How does a small protein grip a surface that offers acids, a few hydrophobic side chains and bare glycine backbone? Charges need partners, and every polar group buried needs a replacement for the water it loses. That was the problem posed by this site on a DUF4314 domain-containing protein from Faecalicoccus.

The target sequence: MSSNKADYLRKKYPSGTKIRIELMEGEPHYSGKEGFVQFVDDAGQIHGTWGGCALLDSDDFKIISKD

The starting minibinder, 94 residues long: MRVLVFSFRNASEEEAEKLANNLKQVLAFWKEHNADGVEIEYFDVEIEEDEEEEGKYIVRIFILVSDEDVEKLRERIRKIHRRIYKSPEFVEEN

Co-folded model of the target and the binder:
């Protein structure tokens, strides 16, 4: 089950996707941070340049489009 | 520097292999990037058969980290256990 979810998330958030964190559960100091996705691990955790705490798809974050 | 030891117990062989591989991914990322300023000098992830429960396995992780970063690292591992790996019994061994 988790491997299918991880593959879905890898397609939705490929490496290099820019995101802004609105609210990461348990990490209020990450709110407003922006960064680039580096990879989605096999458990569906989204890792990136914002820091050591990974995002889950249940966290509140948005893909940022460049104009 | 301290060696922190965590274990995830009572896993099937398949669960232990998946968990160990995922923990290696996470720890490698943290070490490579000095994420949030936490310096990991070394880590290892081991799977062993539980001598007391046939067919069950223990995934044990060893992390050499500076004394200043110990509590931040514990919080990160506790968060992974809480959000991802709720099934295996989780033990902070030190």
């Amino acid at each position: 089950m988790s491997s299918n979810k991880a593959d879905y998330l890898r397609k939705k958030y490929p490496s290099g996707t820019k995101i802004r964190i609105e609210l990461m559960e348990g990490e209020p100091h990450y709110s407003g941070k922006e960064g680039f996705v580096q990879f989605v691990d096999d458990a569906g955790q989204i890792h990136g340049t914002w820091g050591g705490c990974a995002l889950l798809d249940s966290d509140d974050f948005k893909i940022i489009s460049k104009d | 520097m301290r060696v922190l030891v965590f274990s995830f117990r009572n896993a099937s062989e398949e669960e232990a292999e998946k968990l160990a591989n995922n923990l290696k991914q996470v720890l490698a990322f943290w070490k490579e990037h000095n994420a949030d300023g936490v310096e990991i000098e070394y880590f290892d992830v081991e799977i062993e058969e539980d001598e007391e429960e046939e067919g069950k396995y223990i995934v044990r992780i060893f992390i050499l980290v500076s004394d200043e970063d110990v509590e931040k690292l514990r919080e990160r591992i506790r968060k992974i256990h809480r959000r991802i790996y709720k099934s295996p019994e989780f033990v902070e061994e030190n």

The binder's first helix lay against target Gln38, Phe39, Asp41, Asp42 and His47, while its second faced Glu25, Glu27, Leu56 and Asp59. Every structure and every effect on binding here was computed, and none was measured. Each candidate was compared with the parent sequence, the best design up to that point.

## Candidate 1: K79R

In the binder's second helix, Lys79 formed a salt bridge with target Glu27 and a hydrogen bond to the Glu25 backbone. K79R was predicted to be neutral and was not kept. Arginine preserved the bridge, packed against target Met24 and Cys53, and bonded to the Ala54 backbone instead, while binder Arg82 lost its bridge to Glu25. Gains and losses may have cancelled.

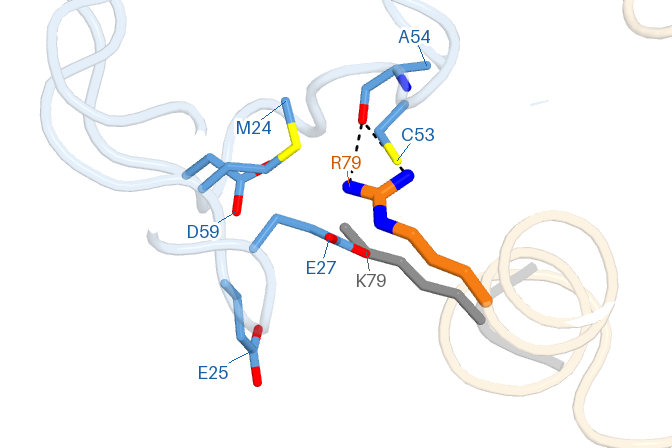
K79R near target Met24, Glu25, Glu27 and Cys53, with the old side chain gray, the new one orange and target residues blue. Each close-up shows one of several predicted models, with close polar atoms joined by dashes; a bond that most other predictions lack is treated as absent in the text.

## Candidate 2: R82K

One turn along, R82K replaced the arginine paired with target Glu25. Predicted affinity fell. Lysine held no steady contact, suggesting that charge alone could not substitute for arginine's reach and broad hydrogen-bonding head.

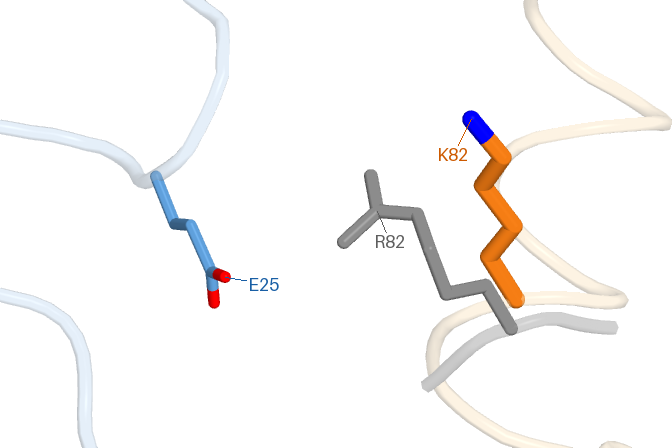
R82K beside target Glu25.

## Candidate 3: F29I

Phe29, in the binder's first helix, rested on target Gln38, Phe39, His47 and Gly48. F29I was predicted to be severely damaging, and the complex could not be placed reliably. A branched side chain probably could not cover this patch as a flat ring did.

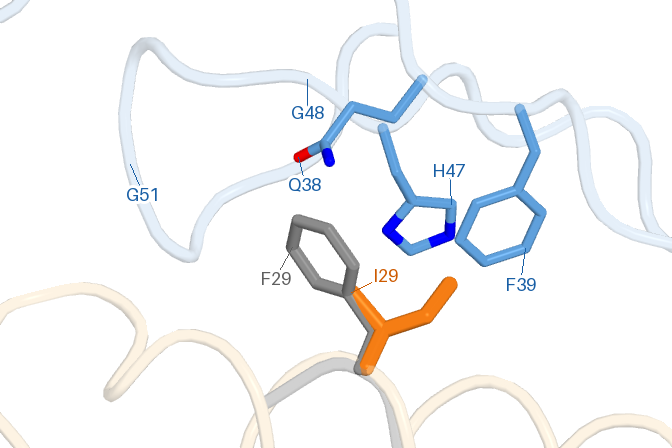
F29I with target Gln38, Phe39, His47 and Gly48.

## Candidate 4: N22R and D36Y

N22R changed a first-helix hydrogen-bond partner of target Asp41. D36Y changed a loop residue bonded to target Tyr30 and the Gly52 backbone. The pair scored far below the parent sequence, with no dependable binding arrangement. Either bulky replacement might have disrupted a close polar fit.

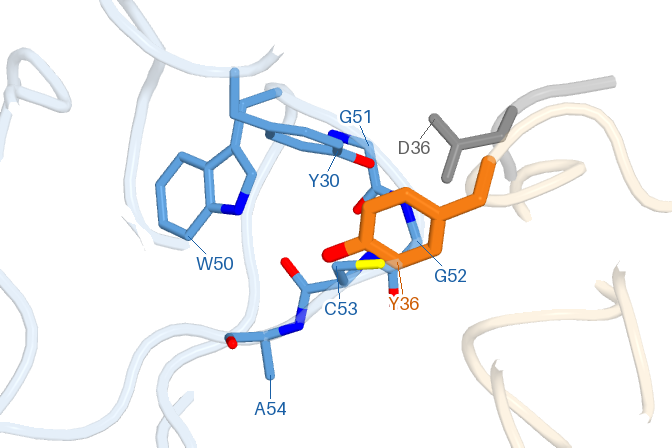
D36Y near target Tyr30, Gly51 and Gly52.

## Candidate 5: Q25L

Binder Gln25, also in the first helix, lay against target Asp41 and Asp42 and bonded to the latter's backbone. Q25L underperformed in silico. Leucine merely grazed target Phe39, although binder Asn22 picked up the backbone bond. A hydrocarbon probably suited these acids less well than an amide.

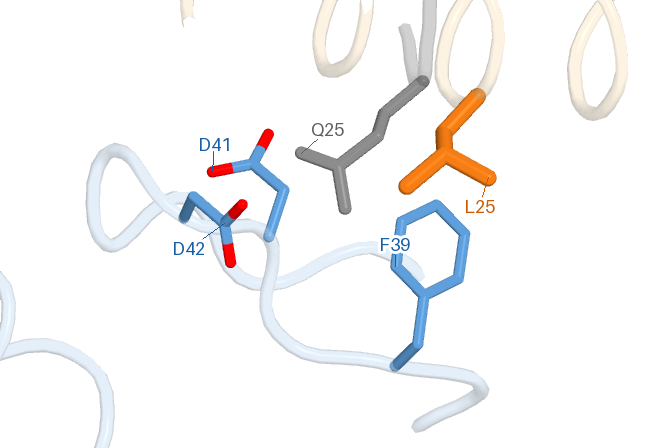
Q25L with target Phe39, Asp41 and Asp42.

## Candidate 6: N22Y and R82L

These edits replaced the binder's partners for target Asp41 and Glu25, respectively. Together they were predicted to be strongly deleterious, leaving the docking uncertain. Leucine could not form a salt bridge and tyrosine may have been too large, but their effects were not separated.

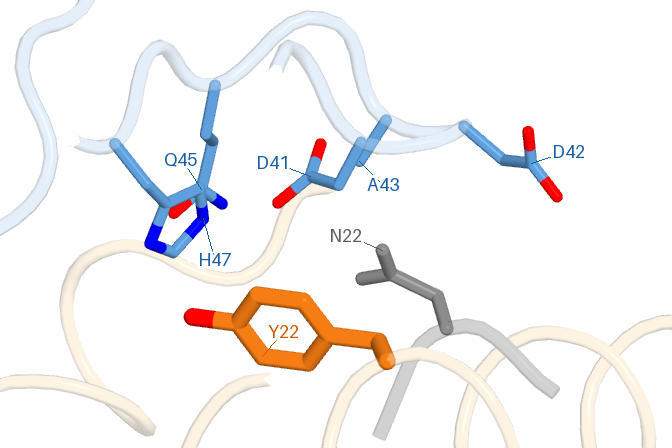
N22Y near target Asp41, Asp42, Gln45 and His47.

## Candidate 7: F29Y and R76Y

F29Y added a hydroxyl to the ring lying on target Phe39 and His47, while R76Y replaced a second-helix residue that only brushed target Gly52. Predicted affinity fell sharply. Tyr29 bonded to the target's Gly48 backbone and Tyr76 packed against Cys53, but binder Lys79 and Arg82 both lost their bonds to Glu25. Those losses may have outweighed the additions.

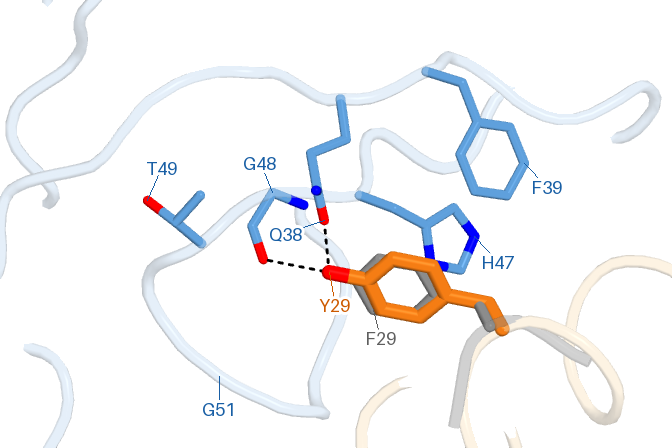
F29Y with target Gln38, Phe39, His47 and Gly48.

## Candidate 8: Q25N and I80Y

Q25N shortened the amide that reached target Asp42, and I80Y enlarged a second-helix residue in faint contact with target Gln45. The candidate underperformed badly in silico, and no trustworthy pose emerged. Lost reach, added crowding or both could have been responsible.

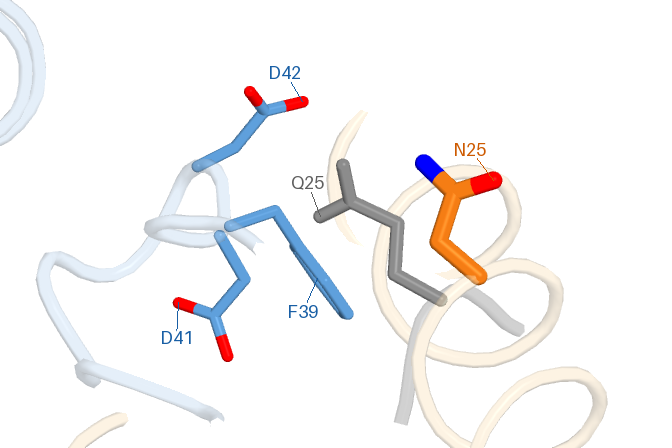
Q25N with target Phe39, Asp41 and Asp42.

## Candidate 9: E68G

Glu68 sat in a binder loop, without steady target contact. E68G was predicted to be advantageous and entered the parent sequence. Glycine made no contact either, but binder Arg76 now packed against target Gly52 and Cys53, and binder Ile84 traded target Leu56 for Ala43. The effect was presumably indirect, perhaps through loop flexibility or the removal of negative charge.

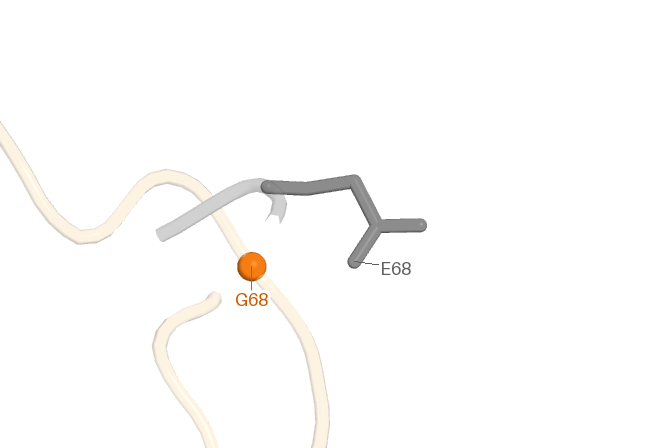
E68G, with no target residue close enough to draw.

## Candidate 10: Q25R and R83Y

Q25R replaced the amide bonded to target Asp42. R83Y replaced a second-helix arginine that bridged target Glu25 and Asp59, bonded to Ser58 and lay on Leu56. This combination scored far below the parent sequence and gave no credible pose. Tyrosine could not supply those salt bridges, though Arg25 may also have fitted poorly.

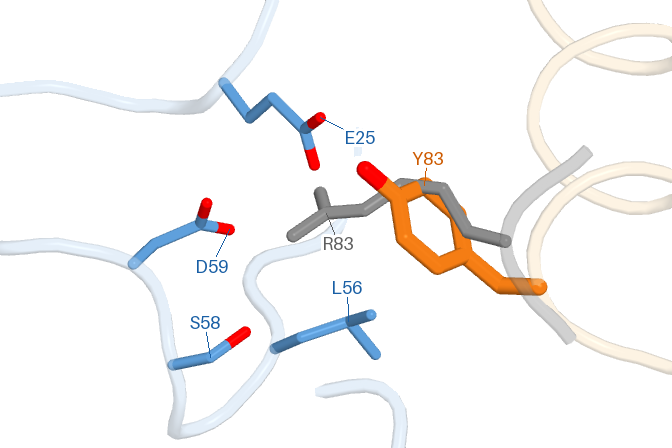
R83Y with target Glu25, Leu56, Ser58 and Asp59.

## Candidate 11: W30E and H33Q

In the first helix, Trp30 bonded to the target's Gly52 backbone, and His33 packed against and bonded to target Gln38. W30E with H33Q was predicted to be highly damaging. Neither new residue held a contact, the binder shifted, and its Val26 and Phe29 left target His47. The two rings may have helped seat this helix.

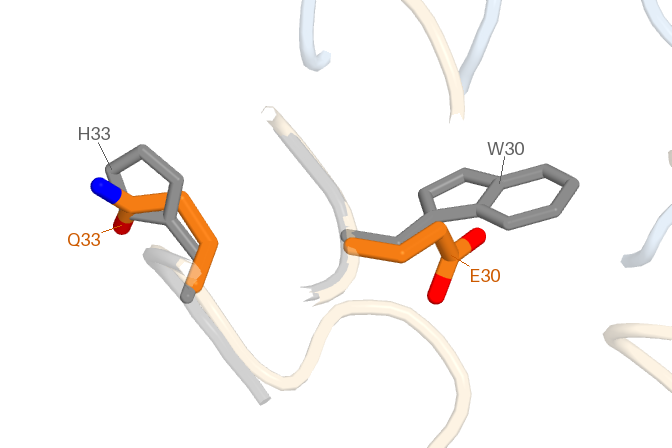
W30E and H33Q, with no target residue close enough to draw.

## Candidate 12: R76V and K79N

R76V altered the residue lying on target Gly52 and Cys53, and K79N altered the salt-bridge partner of target Glu27. Predicted affinity dropped. Valine retained the packing, whereas asparagine offered Glu27 only a hydrogen bond, making the lost charge pair a plausible cause.

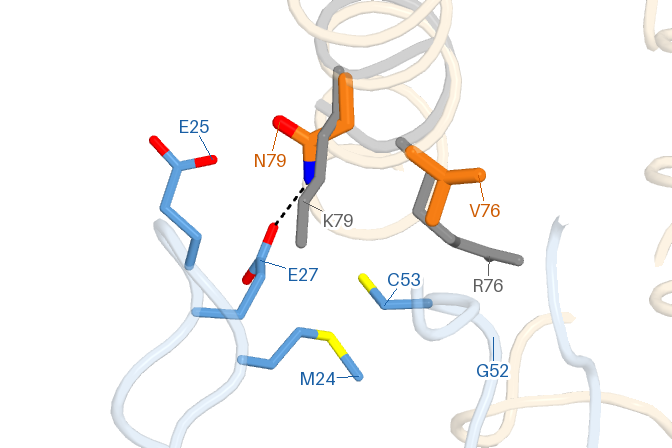
R76V and K79N near target Glu25, Glu27, Gly52 and Cys53.

## Candidate 13: K79V

Here a single edit replaced the lysine linked to target Glu27 and the Glu25 backbone. K79V scored far below the parent sequence. Valine scarcely reached Glu27, and binder Glu75 now sat near that like charge. Taken with the arginine and asparagine variants, this suggested a need for a long, positive side chain.

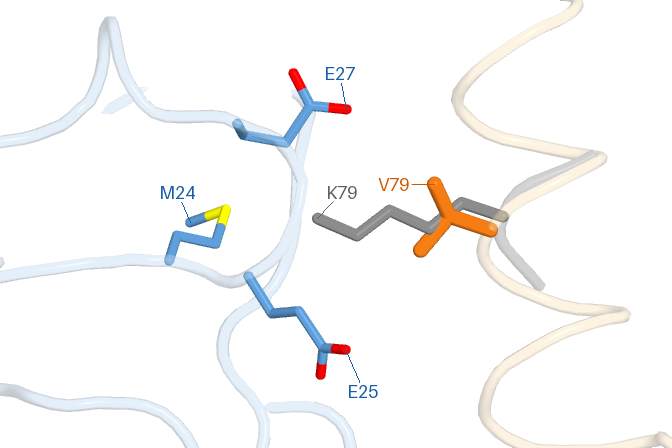
K79V with target Met24, Glu25 and Glu27.

## Candidate 14: K18F and L27V

Neither Lys18 nor Leu27, both in the first helix, had a steady target contact. K18F with L27V outperformed the parent sequence in silico, and both edits were carried forward. Phe18 packed against target Asp42 and Ala43, binder Ile84 left Ala43, and Val27 made no contact. The ring plausibly extended the interface, though an internal effect of valine could not be excluded.

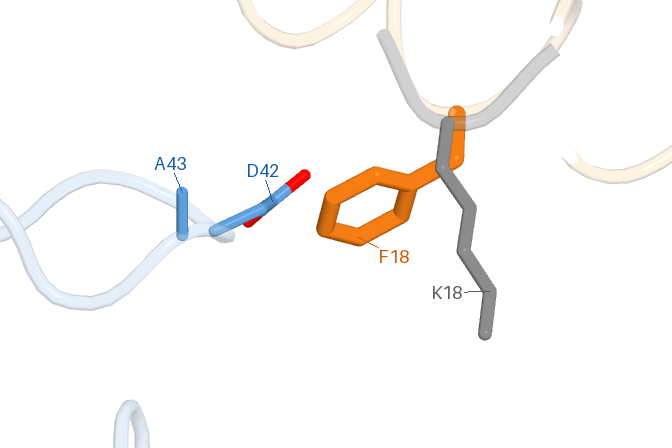
K18F beside target Asp42 and Ala43.

## Candidate 15: F29Y and A35P

F29Y again altered the ring on target Phe39 and His47, now alongside A35P, in a loop skimming target Gly51 and Gly52. The edits were predicted to be strongly deleterious, and the binder's placement became uncertain. Proline may have distorted the loop, or the hydroxyl may have fitted poorly; Tyr29 was never tested alone.

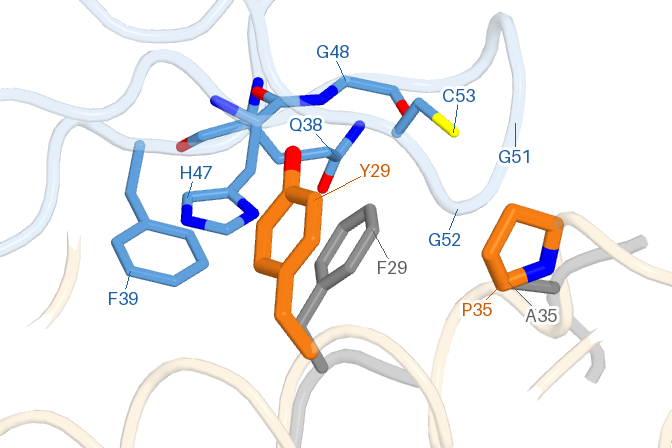
F29Y and A35P near target Phe39, His47, Gly51 and Gly52.

## Candidate 16: A35T and Y85I

Both binder loop residues made only glancing contacts, Ala35 with target Gly51 and Gly52, and Tyr85 with target Ala43. With A35T and Y85I, predicted affinity fell steeply. Thr35 still skimmed the glycines and Ile85 held no contact, while binder Phe29, Trp30 and His33 lost links to target Gly48, Gly52 and Gln38, respectively. Threonine's branch may have nudged the first helix, but the contacts left the cause unclear.

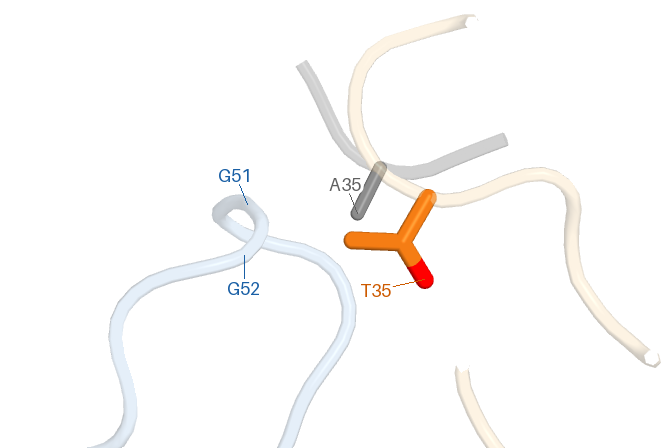
A35T beside target Gly51 and Gly52.

## What the predictions favored

The best design was candidate 14, carrying E68G, K18F and L27V. It scored far above the starting design, with a confidently predicted interface.

Its sequence: MRVLVFSFRNASEEEAEFLANNLKQVVAFWKEHNADGVEIEYFDVEIEEDEEEEGKYIVRIFILVSDGDVEKLRERIRKIHRRIYKSPEFVEEN

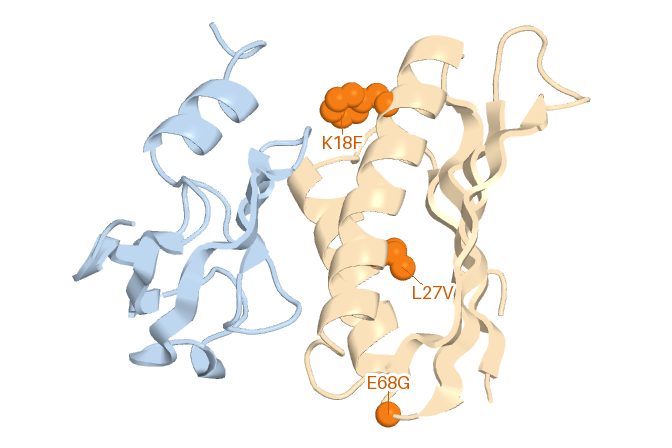
The final complex, with the target pale blue, the binder pale orange and side chains that differ from the start as orange spheres.

On the binder's first helix, the predictions favored phenylalanine at 29 against target Phe39 and His47, and glutamine at 25 for Asp41 and Asp42. Less directly, they supported Asn22, Trp30, His33 and loop residue Asp36 as hydrogen-bonding or packing partners, and a ring at 18 over target Asp42 and Ala43.

On the second helix, they favored long cations facing target Glu25, Glu27 and Asp59: lysine or arginine at 79, arginine at 82 and probably arginine at 83. Binder Ile84 supplied hydrophobic contact with target Gln45 and Leu56, and glycine was preferred to glutamate in the loop at 68.

The changes to avoid, by these predictions, were shortening or neutralizing those cations, replacing Phe29 with a branched side chain, and putting a hydrocarbon at 25. Added bulk at 22, 35 or 36 also looked risky, although it was only tried alongside other edits.